The target was a phosphoglycerate mutase family protein from Eurotiales.

Target sequence: MASRVFLIRHGETEWSRDQRHTGATDVPLIESGKEEVKATANTLVGQDKLIQPKHISRVYCSPRVRARQTLDLLGLGIDSENISSITPHPSLCITEKLREWDYGDYEGLDIAEVRKLRSLRGLDKYRPWNIWRDGCEGGESPSDVSSRLDELIEEIKRYTSGPGQTGGKERAPDIVCIAHGHILSALALRWAEQPLSHGMRLLVQTAGVGILCFEHDELNEPAVMLGASSRH

Starting binder sequence: GIVMSSISFKEFLKMLFEALKEYIKEKKVKKIVIDLEDLYEIYLEAKKKGLTFEEFLEKLLSSPSVSPSDSDDDDDFFD

In silico complex, binder last:
């Protein structure tokens, strides 16, 4: 059986409501964001639901507090004592590879402020700023983001080994990735082997869930299984 | 046209990415945002109804879940 990779975006924060670029700044969930995540958990996580904790072999989580709060509210049954062990139980990997796009000089700014700053620096004379093409001054380029996500994808592929993994002989092991808006969209594009700058944007809503999967005998040609039944 | 139920998911994804890339160029929009939750429902419905890929694409692009835009803004993606 092919493995599934669940992409889960953290709930709403004060800065996401204000449309401010939130990368390294450790802004926590607001109350409505916590309520969003609890609703996702109640709908999608459980013994006979889309995400079954006993089928999860590994959780990758961004180090940001908003991602960790989201993890804690999802009710996945992750025991921190299993982090360093090679066991059939799910393990938790807090990884910088899932941190939000490093916005560099644009941290905390909205789009208008970024464009004004870039204009003062003599940029964007012929076309407006586009993070997927241009990246962020003092932060990450699209190639930087693609590189670290490609490393994570290869790690996931090696971890799953495809159908018939020892602990999942009767079913494929599930993987969970908990992260952020830009980085999850980029991860989905890279999983589908698409460049970041082609104009198609795959949205996972706050507290939303996306699914990546492998087709049957084509483990080296991953497919994006888009969407899941969810709540607004 | 090719019937949605007769193609593999891998073939579907390739066809979709190429069609949307051409749509972006042809309509001179800056981006297309697709809500992943809604795309899956539309895809499954199209397969059940035996739509061709062209009929699926037309339905997808007319859906409120798909937002073509002449703006490079990423309002929905902010953390």

All structures and binding outcomes here came from computation, not measurement.

## Mutant 1

Binder mutations L13→M, D74→K and F77→T were together predicted to be harmful, so the starting design remained the baseline. In the binder's acidic tail, D74 had formed a salt bridge with target R201 and hydrogen bonds with W132 and H182, while F77 nestled among target H182, S185, L202 and L203. Binder L13, in helix 1, had no consistent contact. The mutant could not be placed reliably, perhaps because charge reversal and loss of the ring unseated the tail.

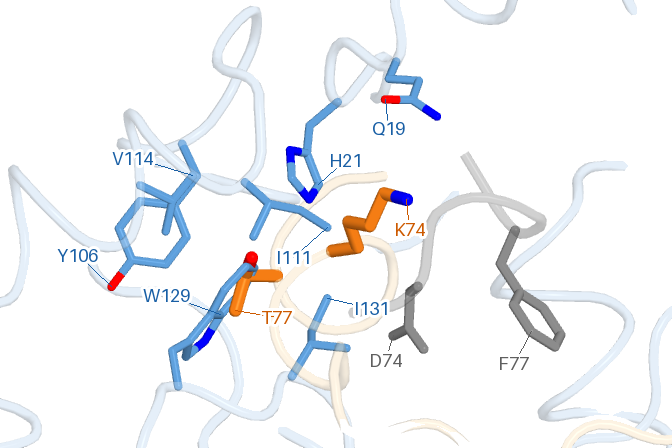
F77→T and D74→K are overlaid on the earlier pose, with old side chains gray, new ones orange and target residues, including Q19, H21 and I111, blue. The close-ups each come from a single predicted structure, whose polar contacts are dashed; some don't hold up in repeat predictions, and the text doesn't count them.

## Mutant 2

L16→A, I32→V and D73→N were predicted to be harmless but no improvement, and were not kept. Binder position 32, in strand 1, bonded to target G199 and R201 through its backbone, which valine preserved. In the tail, N73 replaced a salt bridge to target R115 with a hydrogen bond, suggesting that charge was dispensable there. Binder A16 lost only a glancing contact with target M200.

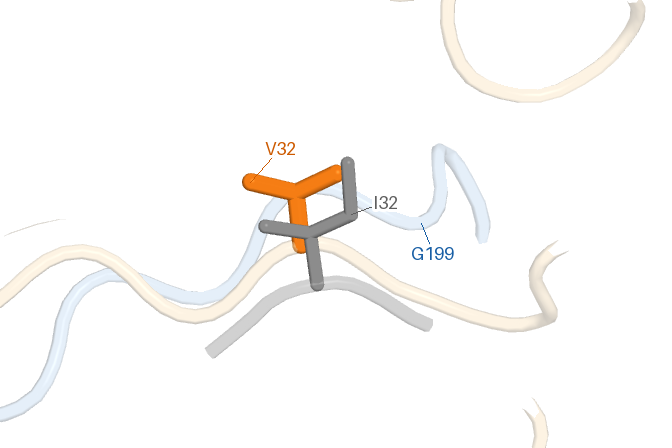
I32→V is shown beside target G199.

## Mutant 3

With D74→Q and F77→D, the binder ranked worse than the baseline. No dependable pose emerged. Glutamine lacked the charge that had paired with target R201, and aspartate put a carboxylate where an aromatic ring had been packed. Either could have disturbed the tail, and both were discarded.

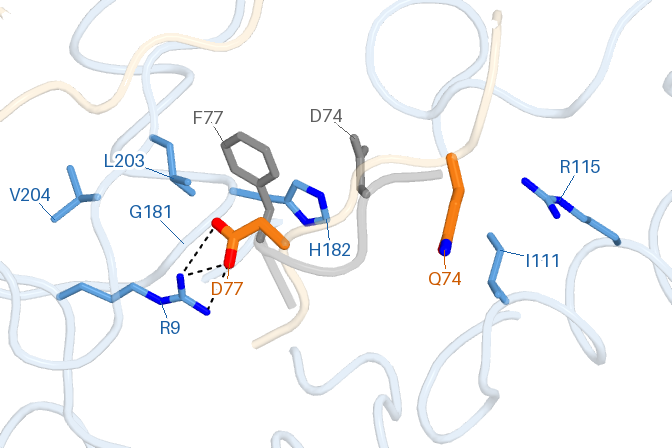
F77→D and D74→Q appear with target residues including R9, R115, H182 and L203.

## Mutant 4

The mutant carrying I7→L, Y40→F and F78→I ranked far better and became the baseline. Without its hydroxyl, binder residue 40 in helix 2 shifted from target M225 and L226 to I211, C213 and V224, a nonpolar patch suited to phenylalanine. In the tail, I78 kept the backbone hydrogen bond to target R9 and most of the packing, exchanging H182 for R20. Binder loop residue 7 made no lasting contact in either form. The gain could not be assigned to one mutation.

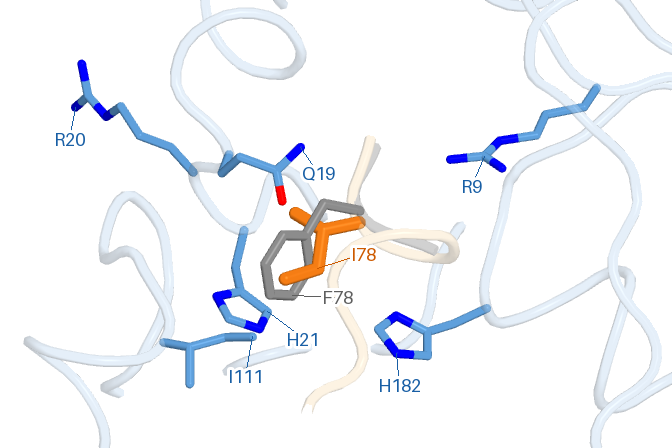
F78→I is shown among target R9, Q19, R20, H21, I111 and H182.

## Mutant 5

By the model, K14→E, E37→N and D76→P made binding far less likely, and the baseline stood. Binder K14 in helix 1 had formed a salt bridge with target E193, which glutamate would be expected to repel. Binder D76 had donated or accepted a backbone hydrogen bond with target R9, in a conformation that proline might distort. Binder E37 had only grazed target L44 and V209. Without a reliable pose, these explanations remained tentative.

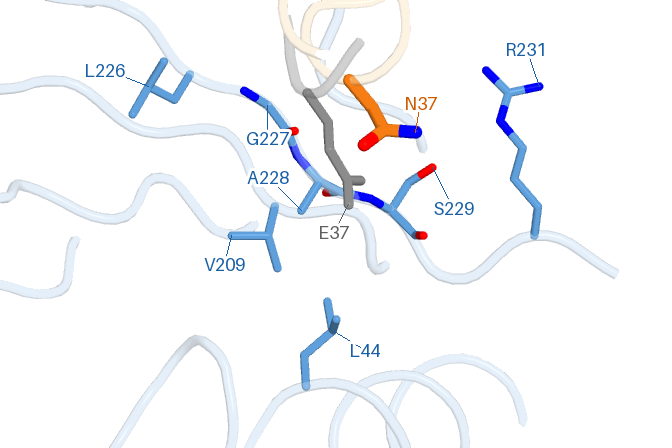
E37→N appears with target residues including L44, V209 and R231.

## Mutant 6

I32→Y, S65→Y and I78→H were predicted to be very damaging and were dropped. Binder Y32 preserved the strand's backbone bonds, and loop residue 65 still had no regular partner. In the tail, H78 lost the hydrogen bond to target R9 and packing against I111, reaching T22 and Y103 instead, while neighboring binder D79 formed new backbone bonds. The polar ring may have shifted the tail unfavorably, although binder F9 also lost contact with target C213.

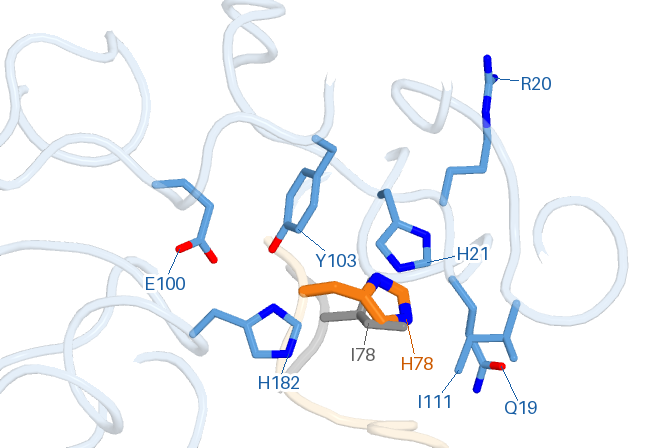
I78→H is shown with target residues including Q19, H21, Y103 and I111.

## Mutant 7

E37→F and E41→F, both in helix 2, were predicted to be advantageous and entered the baseline. The glutamates had made little or no contact. Both rings lay against target L50 and I211, and F37 also reached target L44, V209, A228 and R231. Covering this largely hydrophobic surface with nonpolar side chains plausibly explained the gain.

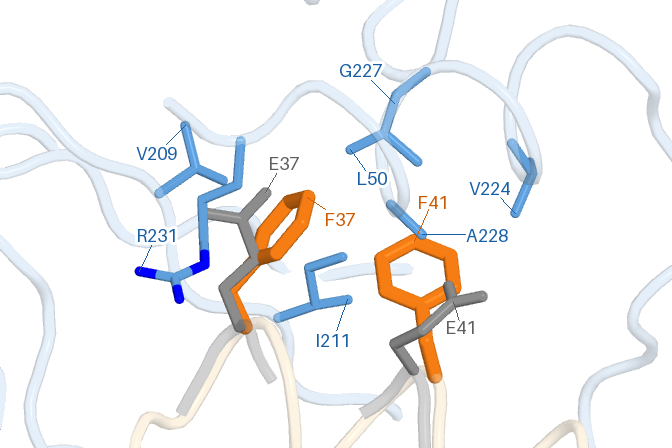
E37→F and E41→F appear with target residues including L50, V209 and I211.

## Mutant 8

Predicted affinity held about level with F37→E and V66→A, leaving the baseline unchanged. Binder residue 66, in strand 2, had no stable contact before or after. Restoring glutamate at binder position 37 reduced broad packing to a light touch on target V209 and G210. That this cost so little suggested that F41 mattered more than F37 in the preceding gain.

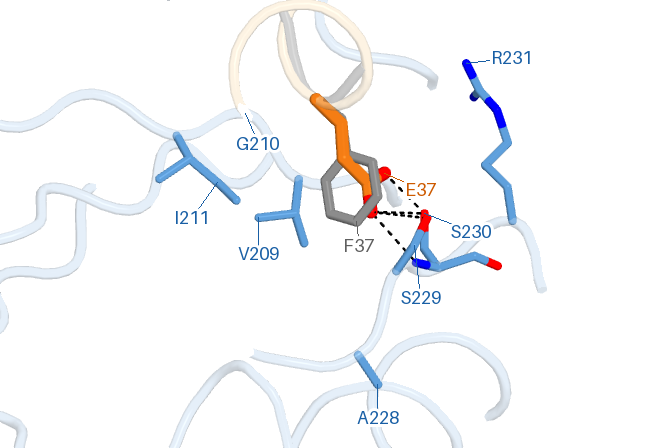
F37→E is shown with target residues including V209, G210 and R231.

## Mutant 9

F9→R with V33→Y ranked far worse, and neither was retained. Binder F9 in helix 1 had rested on target L212 and C213. Arginine left L212 for F214 and E215, and adjacent binder L7 and S8 lost contacts. On the strand, Y33 met target R201, whereas valine had met L203. Both mutations gave up packing against a leucine, a possible cause of the decline.

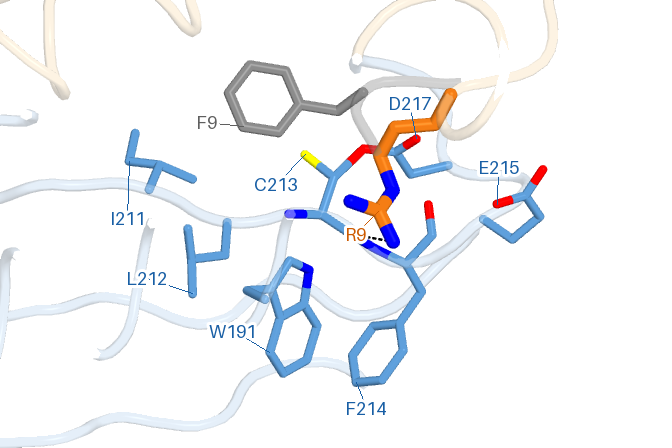
F9→R appears with target residues including L212, C213, F214 and E215.

## Mutant 10

The model predicted L36→F and F40→Y to be tolerated without benefit, so the baseline stayed. In helix 2, F36 kept leucine's contacts and extended to target L7, A188 and I211, while Y40 still lay against target I211. Contacts lost by binder K14, K21 and K47 may have offset the added packing. The return to tyrosine also cast doubt on whether Y40→F had driven the gain in mutant 4.

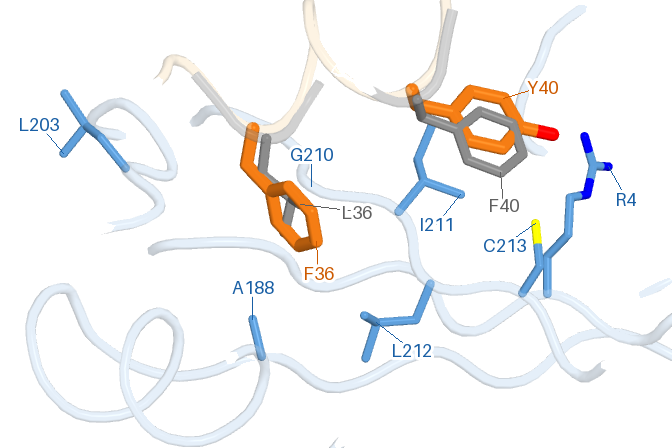
L36→F and F40→Y are shown with target residues including A188, I211 and C213.

## Mutant 11

Predicted affinity fell sharply with F9→S, K30→R and I32→F, which were rejected. The model found no convincing placement. Serine was probably too small and polar to replace binder F9 against target L212 and C213. On the strand, binder K30 had only brushed the target and I32 had bonded through its backbone, making position 9 the likeliest cause, though it was not tested alone.

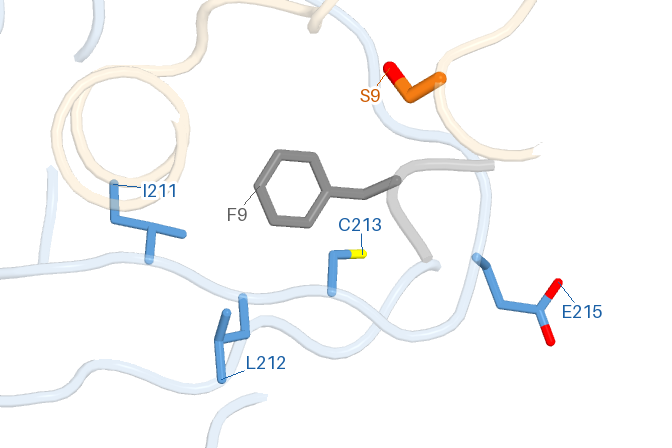
F9→S is overlaid on the earlier pose beside target I211, L212, C213 and E215.

## Mutant 12

D35→Y and F77→N were predicted to be very harmful, and the baseline was kept. Tyrosine could not reproduce the salt bridge from binder strand residue D35 to target R231, and may have broken its hydrogen bond to Q205. Asparagine lacked the broad nonpolar face that binder F77 had presented to target W132, H182 and L203. The mutant's pose was too uncertain to separate these effects.

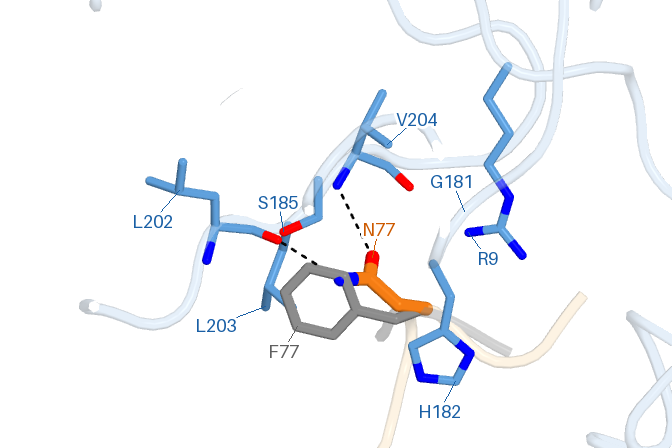
F77→N appears with target residues including H182, S185 and L203.

## Mutant 13

Binder mutations L44→M and F77→L ranked far worse than the baseline and were set aside. In helix 2, L44 had leaned on target D217 and L219, while F77 had filled the site around target H182. Neither replacement held a persistent contact, and binder L7, S8 and L16 also lost partners. Hydrophobicity alone therefore appeared insufficient, with shape probably mattering at one or both positions.

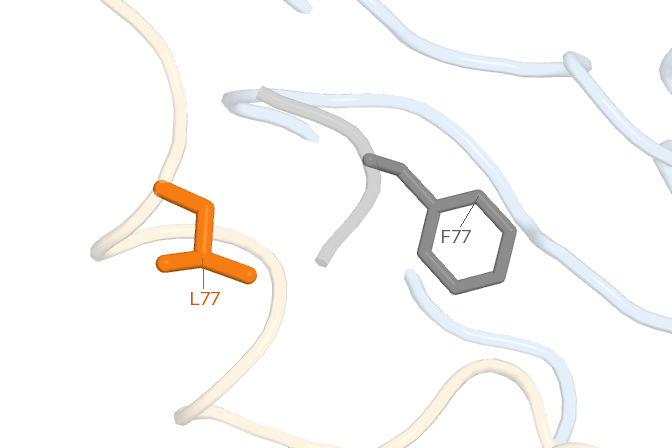
F77→L is shown with the old binder overlaid on the new pose and no target residue near enough to draw.

## Mutant 14

F17→Q and I24→M, both in helix 1, raised predicted affinity and were carried forward. Binder Q17 retained target Q194 and M200, gave up L189 and L202, and gained H198, so an amide may have suited this partly polar surface. Binder M24 touched target G199, as isoleucine had. In the tail, D72 gained a salt bridge with target R201 and contact with N130. The local contacts did not clearly explain the improvement.

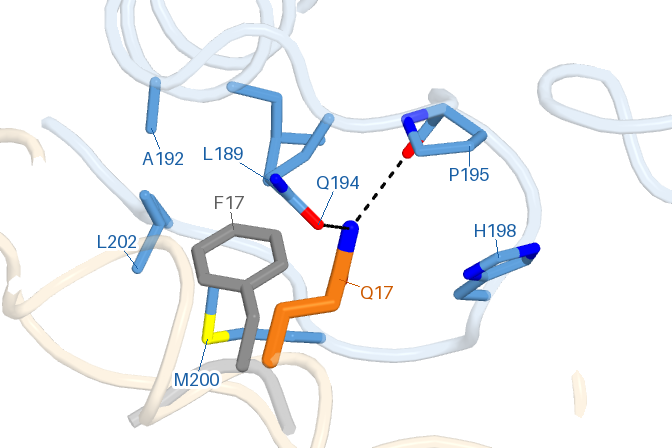
F17→Q appears with target residues including L189, Q194, H198 and M200.

## Mutant 15

With F41→V, D74→Y and F77→L, the design was less likely to bind, by the model, and the baseline held. The smaller binder V41 touched target L226 instead of L50, I211 and L219. Binder Y74 lost the hydrogen bond to target H182 and moved to Q19. This time L77 stayed in its site, but without reaching target W132, R201 or L202. Any of these losses could have contributed.

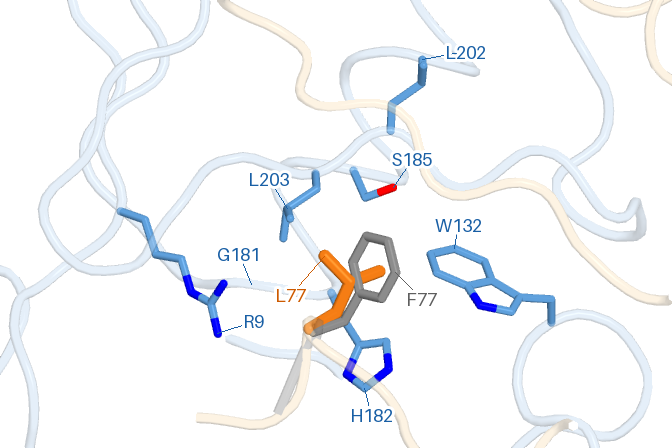
F77→L is shown with target residues including W132, H182, S185 and L203.

## What the predictions favored

Mutant 14 was the best design overall, ranking far better than the start, with a confidently predicted interface. It carried I7→L, F17→Q, I24→M, E37→F, Y40→F, E41→F and F78→I.

Final binder sequence: GIVMSSLSFKEFLKMLQEALKEYMKEKKVKKIVIDLFDLFFIYLEAKKKGLTFEEFLEKLLSSPSVSPSDSDDDDDFID

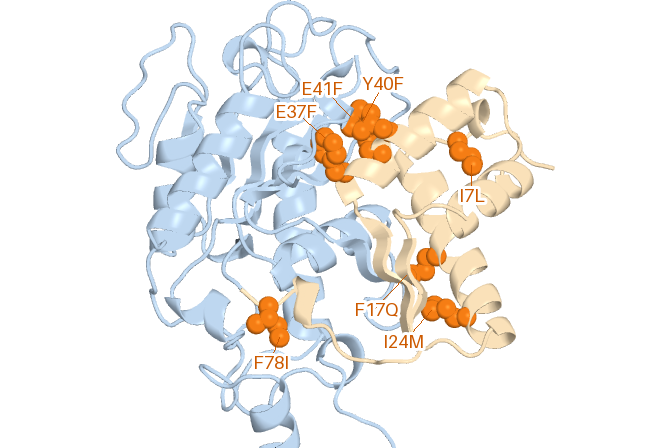
The final complex is shown with the target pale blue, the binder pale orange and side chains differing from the start as orange spheres.

The predictions favored a binder whose residues 32 to 36 paired through the backbone with target G199, R201 and L203, flanked by hydrophobic helix faces. These placed binder F9 against target L212 and C213, leucine or phenylalanine at 36, an aromatic ring at 40, and F41 against target L50 and I211. Binder positions 37 and 73 were more permissive, and 17 accepted glutamine. In the tail, the preferred residues were D74 and F77 at target H182, with D76 and I78 bonding through their backbones to target R9.

Because mutations always came in groups, individual preferences remained inferences. The predictions argued against charged or small polar residues at binder position 9, any of the tested replacements for D74 or F77, charge reversal at K14, tyrosine at 35, proline at 76 and histidine at 78.